# Reshaping a nanobody against a Pseudonocardia anti-sigma factor antagonist

The target was an anti-sigma factor antagonist from Pseudonocardia.

Target sequence: MSSHPEPLHLDVGTEADGRPRVTVRGELSYITAPAVDEQLRALPGPGPGHGGADVVIDLAEVSFCDSSGLAALLSAHRRTSRRGGTVVLRSPQGPMRRILRLTGVEVLFEIEETHAADLDAAAGSQA

Starting nanobody, numbered sequentially along the chain: EVQLVESGGGVVQPGGSLRLSCVASRIIFSLRDMAWYRQTPGNQRDWLATILYDDTTEYADSVKGRFTVSRDNAKNTVYLQMNSLRPEDTALYYCRDTIHRYWGQGTLVTVSS

Co-folded model of the target and the binder:
């Protein structure tokens, strides 16, 4: 394959409310999806104090997604759903939002936009 | 909007049983994975059990063997049968679908003599 994807960067963190977060930067493609899937499988499952095993996947810096990338997200959904939790997709960009809609996959996720920026904009406009 | 209404809670002695119900509306229930949680004051909600759209079930270790989740798609209802109840099972019990960010008021279960 002659494709030249951007380097994949994964960052694992925790939201203020305790939910695990994986931040994906670059391309979510057949080349990179196995690494993303592996990281998502390594996240902690539900248990005392975990708040229902929800998982945040930050997609704000994902520039490309193909069917293998979608399959990694769907696999995360099914794993998380078995444990009673929701996969939250944060800030998918326009092309990714379009492919999620066209495939019908968006109904399986909670999609969250740039939440803090929206709140800051509303508060700062007329405080 | 999706509505989830829990019921069936009450006061029961240790060793007793209760059956909780959760009626869901405004969703295609037969396509949803449903879960039960419980919460004590000051703590996060703890996951207990899940029933998938295909009736596959999963349980937390703390309730495995004592609790059984089931569903009736004709009634848009998910159930939690709780047996061998213990004082530590006292909590507010909630149901949830896997993409639903909405929690109902829950149903209170109190296990005491």
């Amino acid at each position: 394959m002659s494709s030249h994807p951007e380097p994949l960067h994964l960052d694992v963190g925790t939201e203020a409310d305790g939910r695990p977060r994986v931040t994906v930067r670059g391309e979510l493609s057949y080349i990179t999806a196995p690494a993303v899937d592996e990281q998502l499988r390594a996240l902690p499952g539900p248990g005392p104090g975990h708040g229902g095993a929800d998982v945040v996947i930050d997609l704000a810096e994902v520039s490309f997604c193909d069917s293998s990338g979608l399959a990694a997200l769907l696999s995360a959904h099914r794993r998380t759903s078995r444990r009673g939790g929701t996969v939250v997709l944060r800030s998918p960009q326009g092309p990714m939002r379009r492919i999620l809609r066209l495939t019908g996959v968006e109904v399986l996720f909670e999609i969250e936009e740039t939440h803090a920026a929206d709140l800051d904009a509303a508060a700062g406009s007329q405080a | 909007e999706v509505q989830l209404v829990e019921s069936g809670g009450g006061v029961v002695q240790p060793g007793g049983s209760l059956r909780l119900s959760c009626v869901a509306s405004r969703i295609i229930f037969s396509l949803r994975d449903m879960a039960w949680y419980r919460q004590t004051p000051g703590n996060q909600r703890d996951w207990l059990a899940t029933i998938l759209y295909d009736d596959t079930t999963e349980y937390a270790d703390s309730v495995k063997g004592r609790f059984t989740v089931s569903r009736d798609n004709a009634k848009n209802t998910v159930y939690l049968q709780m047996n061998s109840l213990r004082p530590e099972d006292t909590a507010l019990y909630y149901c949830r679908d896997t993409i639903h960010r909405y929690w109902g008021q829950g149903t209170l279960v109190t296990v005491s003599s």

All structures and binding outcomes here are computed predictions, with no experimental measurement behind them.

## CDR2 and the arginines of CDR3

Trial 1 combined L52T and R96T. In CDR2, Leu52 had rested against the target's Ser81 and Arg82, while Arg96 in CDR3 had formed a salt bridge with the target's Asp54 and a hydrogen bond to its Thr86. The pair was predicted to weaken binding greatly, and no reliable complex emerged. Threonine may have been too short at either site.

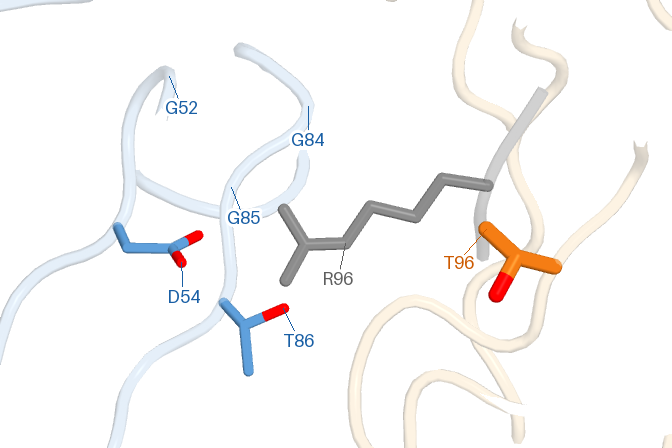
R96T near the target's Asp54 and Thr86, with the old side chain gray, the new one orange and target residues blue. Each close-up shows one of several predicted models, with close polar atoms joined by dashes; a bond that most other predictions lack is treated as absent in the text.

Trial 2 made T50I in CDR2 and R101Y in CDR3. Thr50 had hydrogen-bonded to the target backbone at Arg82 and Gly84, and Arg101 had paired with the target's Glu110. The variant scored far below the running best, still the starting design. Its placement was uncertain, and either the lost hydroxyl or the lost charge could have been responsible.

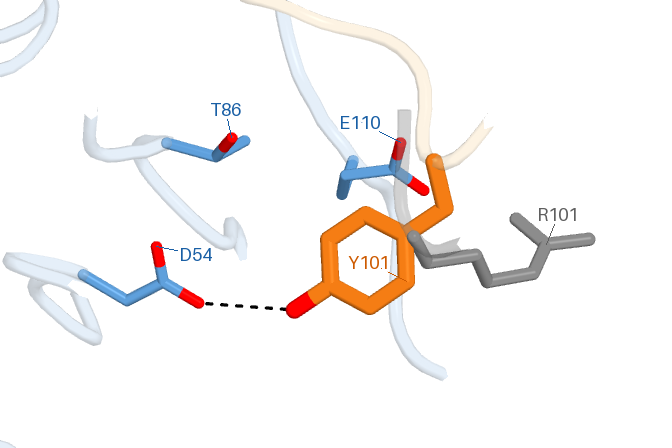
R101Y with the target's Asp54, Thr86 and Glu110.

Trial 3, R96I with R101L, replaced the arginines facing the target's Asp54 and Glu110. Predicted binding was much weaker, with no dependable binding mode. Hydrocarbon side chains cannot compensate carboxylates, which suggests that this acidic patch preferred some positive charge.

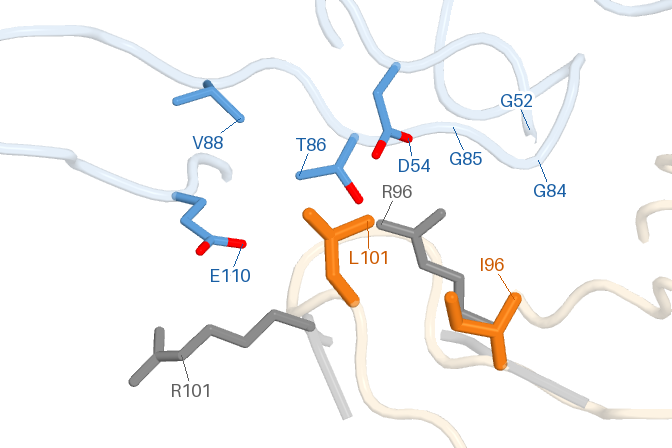
R96I and R101L laid onto the earlier pose, near the target's Asp54, Thr86 and Glu110.

## Around the target's Ser81 and Gly84

Trial 4 tested A35L alone, enlarging a CDR1 alanine that had only grazed the target's Gly84. It scored far below the running best and could not be placed with confidence. The added bulk was apparently hard to accommodate among the neighbours it had in this design.

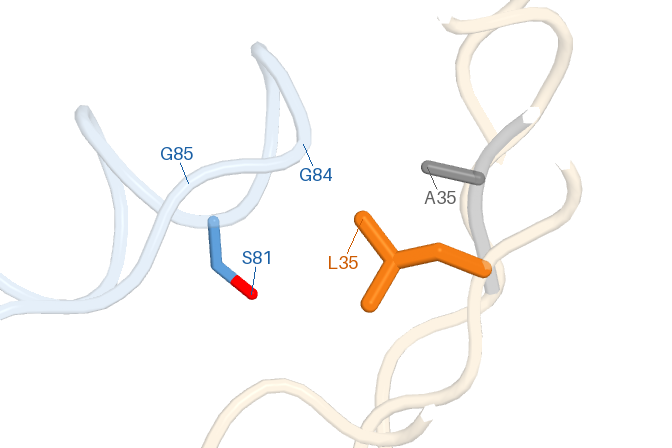
A35L beside the target's Ser81, Gly84 and Gly85.

Trial 5 paired D33T in CDR1 with T98N in CDR3. Both original residues had hydrogen-bonded to the target's Ser81, and Thr98 had also bonded through its backbone to the target's Thr86. The replacements were predicted to weaken binding. The pose was unreliable; disturbing the bonds around Ser81 from both loops may have been too much.

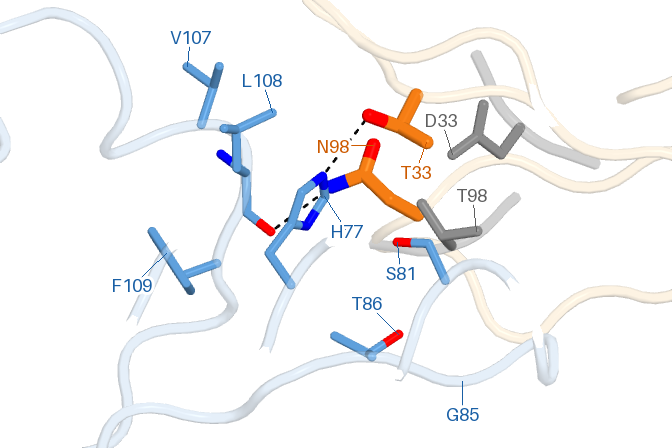
D33T and T98N near the target's His77, Ser81 and Thr86.

Trial 6 introduced D54N and I99G. The binder's Asp54, in CDR2, had formed a salt bridge with the target's Arg78, and Ile99 in CDR3 had lain against the target's Leu108 and Phe109. The variant scored about level with the running best and was not kept. Asn54 made no lasting contact, but Gly99 and Arg101 bonded through their backbones to the target's Glu110, and His100 to its Thr86. These gains may have offset the losses.

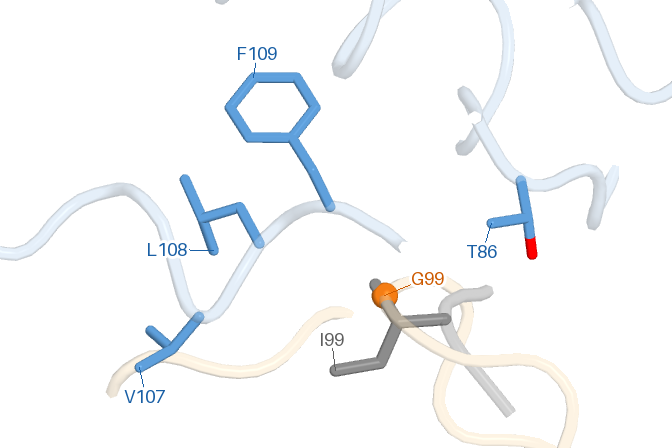
I99G with the target's Thr86, Val107, Leu108 and Phe109.

## CDR2 along the target's Arg78 and Arg82

Trial 7 was E58Q, at a CDR2 glutamate that had lain along the target's Arg82 and formed a salt bridge with it. This was predicted to weaken binding sharply, and no trustworthy pose was found. Glutamine keeps the length without the charge, so a long side chain here may have needed the ion pair to hold it in place.

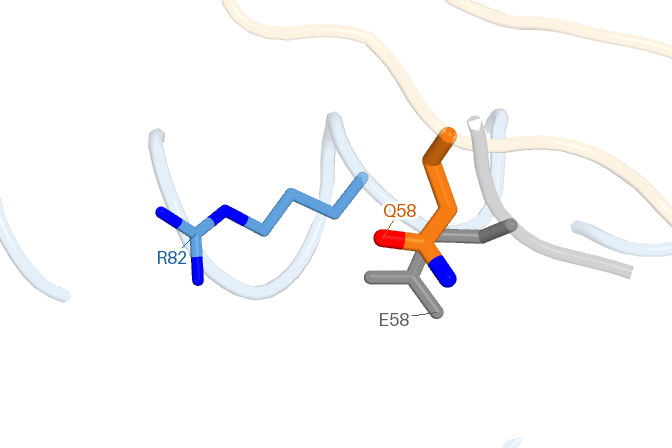
E58Q beside the target's Arg82.

Trial 8 made T56V in CDR2, where the threonine had just brushed the target's Arg82. The variant scored above the running best and took its place. Val56 only skimmed the target's Arg78 and Arg82, while the binder's Tyr37, Asp46 and Arg96 lost contacts. A methyl may suit the arginines' aliphatic stems better than a hydroxyl, but the contacts did not really explain the gain.

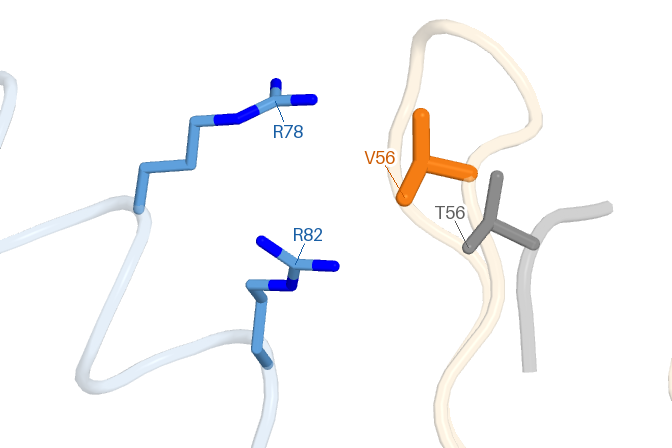
T56V with the target's Arg78 and Arg82.

Trial 9 added D33Q and L52D to the Val56 design. Asp33 now hydrogen-bonded to the target's His77 and Ser81, and Leu52 covered its Arg78, Ser81 and Arg82. Binding was predicted to be far weaker, with no credible complex. Aspartate complements arginine in charge, but this spot may have needed a nonpolar surface; the longer Gln33 could also have interfered.

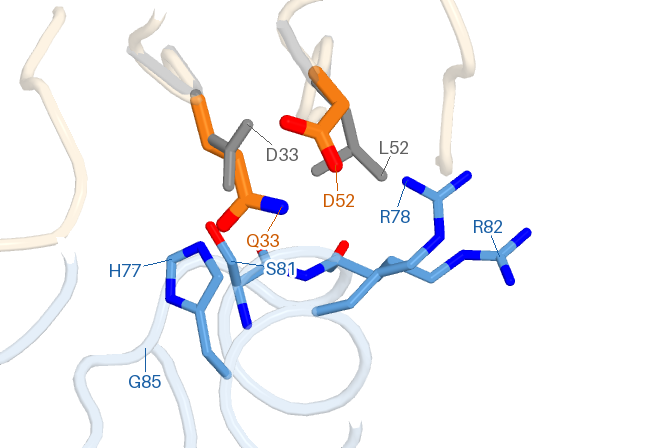
D33Q and L52D laid onto the earlier pose, near the target's His77, Arg78, Ser81 and Arg82.

Trial 10 exchanged isomers with L52I and I99L. Leu52 had sat on the target's Arg78, Ser81 and Arg82, and Ile99 on its His77 and Leu108. The variant fell far below the running best, and its docking was uncertain. Since hydrophobicity hardly changed, branching probably mattered at one or both sites.

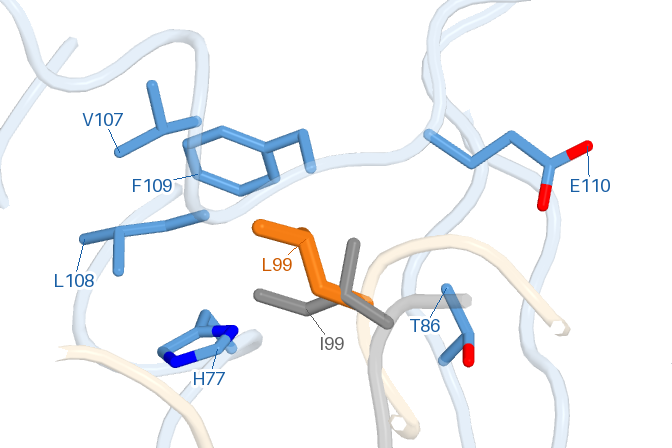
I99L among the target's His77, Val107, Leu108 and Phe109.

Trial 11 tested Y53D, at a CDR2 tyrosine in only glancing contact with the target's Arg78. The replacement was predicted to weaken binding severely and left no reliable pose. So light a contact does not account for this. The ring may have supported the loop, or another acid beside the binder's Asp54 may have been unfavorable.

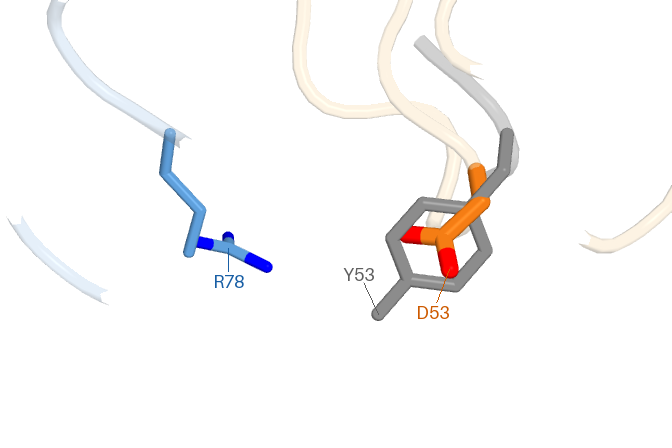
Y53D beside the target's Arg78.

## Positions 58, 98 and 99 and the target backbone

Trial 12 brought in E58S and I99S. Glu58 had paired with the target's Arg82, and Ile99 had leaned on its His77 and Leu108. Together the replacements were predicted to strengthen binding, and both entered the running best.

Ser58 hydrogen-bonded to the backbone of the target's Arg82. Ser99 bonded to the backbone of the target's Leu108 and, main chain to main chain, with its Glu110. The binder's Arg96 regained the target's Asp54 and Thr86, and His100 also bonded to Thr86. Small polar residues probably let the backbones approach closely, though neither serine was tested alone. The salt bridge at 58 was evidently dispensable in this setting.

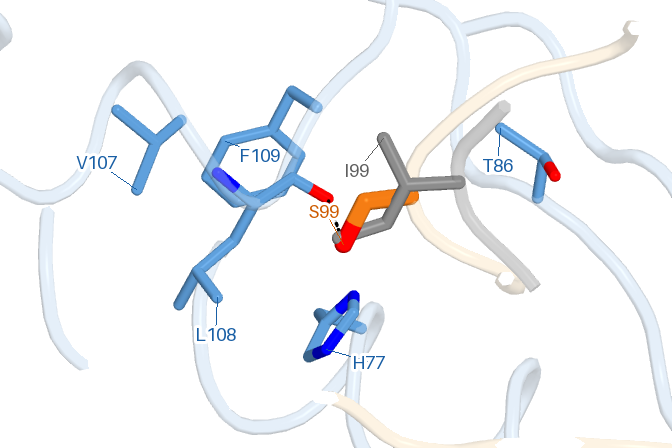
I99S with the target's His77, Val107, Leu108 and Phe109.

Trial 13 applied S58T and T98I. Ser58 had held the target's Arg82 backbone, while Thr98 had bonded to its Ser81 and Thr86 and touched Gly84. The result scored far below the running best. Neither new residue kept a stable contact, and the binder's Thr50, Leu52 and Arg96 lost interactions too. An extra methyl at 58 or a missing hydroxyl at 98 could have disrupted a close fit.

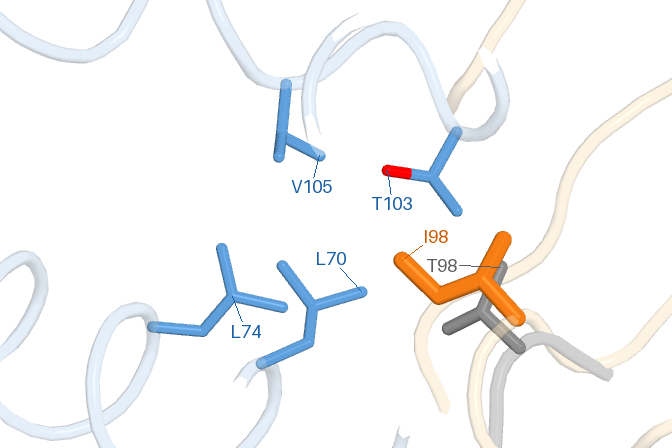
T98I with the old binder laid onto the new pose, near the target's Leu70, Leu74, Thr103 and Val105.

## CDR1 and CDR2 against the target's helix

Trial 14 combined A35L with V56D. Ala35 had lightly touched the target's Gly84, and Val56 its Arg78 and Arg82. The variant was predicted to weaken binding. Yet Leu35 settled on Gly84, and Asp56 formed salt bridges with those arginines. Exposed ion pairs often repay little of the cost of shedding water, and they may not have offset the contacts that the binder's Tyr37 and Thr50 lost at Gly84, and Leu52 at Ser81.

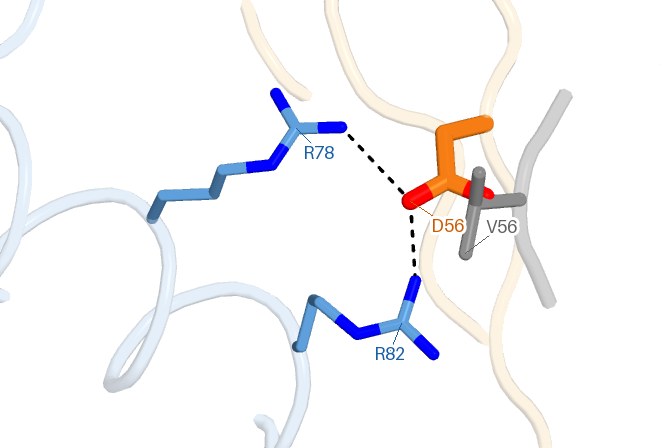
V56D with the target's Arg78 and Arg82.

Trial 15 paired D33T with A35L. Asp33 had bonded to the target's His77 and Ser81, and Ala35 had scarcely reached its Gly84. This combination scored above the running best and replaced it.

Thr33 hydrogen-bonded to and rested on the target's His77, while Leu35 covered Gly84, where the absence of a side chain leaves room. The binder's Tyr53 gained contact with His77, Trp47 with Arg82 and Thr50 with Ser81, although Thr50 and Leu52 gave up other contacts. Each replacement had appeared in lower-scoring variants, so their value probably depended on each other or on the changes already retained.

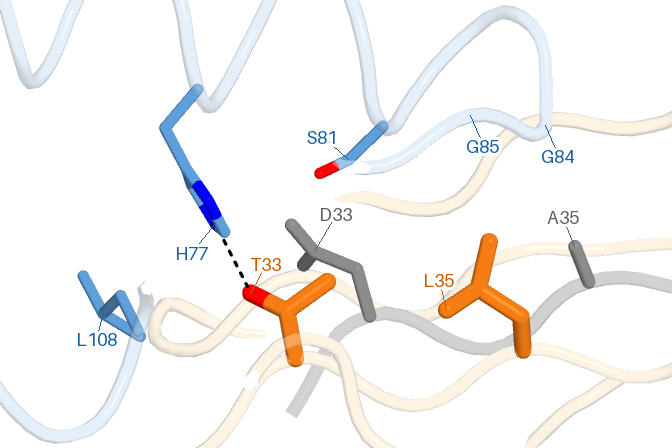
D33T and A35L near the target's His77, Ser81 and Gly84.

Trial 16 made S58D and D97Y. Ser58 had lain against the target's Arg82 and bonded to its backbone, whereas Asp97 in CDR3 had no persistent target contact. Predicted binding weakened greatly. Asp58 still touched Arg82 but lost the hydrogen bond without forming a salt bridge, and Tyr97 found no partner. The missing bond may have been costly, or Tyr97 may have altered the loop.

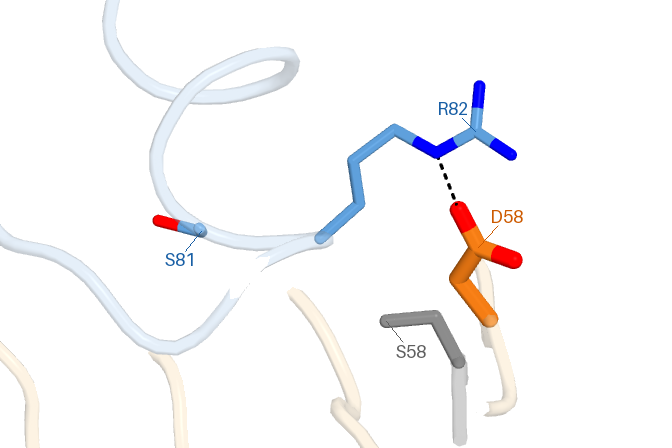
S58D beside the target's Ser81 and Arg82.

Trial 17 introduced L52W and R96H. Leu52 had rested on the target's Arg78 and Arg82, and Arg96 by then only brushed its Thr86 and Glu110. The variant scored far below the running best. Trp52 spread over Arg78, Ser81 and Arg82 and bonded to the Arg78 backbone, while His96 made no stable contact. The pose shifted, and the binder's Trp47 came off the target's Arg83 and Gly84, perhaps levered away by the bulky indole.

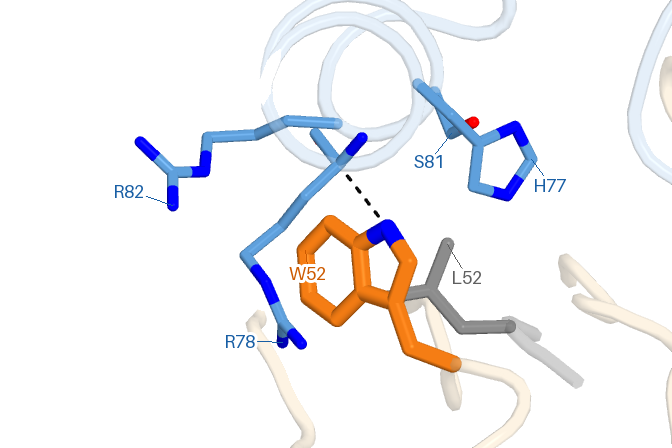
L52W with the target's His77, Arg78, Ser81 and Arg82.

## What this target wants from a binder

The best design overall came from trial 15 and carried D33T, A35L, T56V, E58S and I99S. It scored far above the start, with a confidently modelled interface.

Its sequence: EVQLVESGGGVVQPGGSLRLSCVASRIIFSLRTMLWYRQTPGNQRDWLATILYDDVTSYADSVKGRFTVSRDNAKNTVYLQMNSLRPEDTALYYCRDTSHRYWGQGTLVTVSS

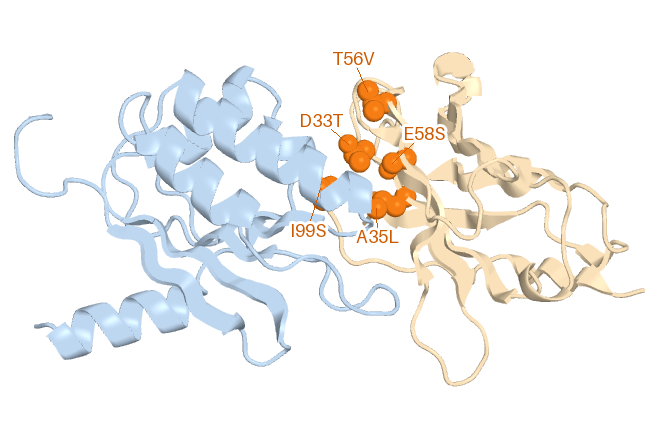
The final complex, with the target pale blue, the binder pale orange and side chains that differ from the start as orange spheres.

The predictions favored a close fit over the target's helix from His77 to Arg83 and the adjoining Gly84. On the binder, that meant Thr33 and aromatic Tyr53 at His77, medium-sized nonpolar Leu52 across Arg78 and Arg82, and Val56 nearby. Small hydroxyl residues, Thr50 and Ser58, reached the target backbone. Leu35, in the company of Thr33, joined framework Tyr37 and Trp47 around Gly84.

Along the target's Val107 to Glu110, the predictions favored Thr98 and Ser99 bonding to the backbone, with CDR1's Arg32 doing likewise. The favored ion pairs joined the binder's Arg101 to the target's Glu110 and the binder's Asp54 to the target's Arg78.

They disfavored adding aspartates simply because the target displayed arginines: variants with a new one at 52, 53, 56 or 58 all scored lower. So did every variant replacing Leu52, Arg96, Thr98 or Arg101, although those replacements always came in pairs, leaving each one's share uncertain.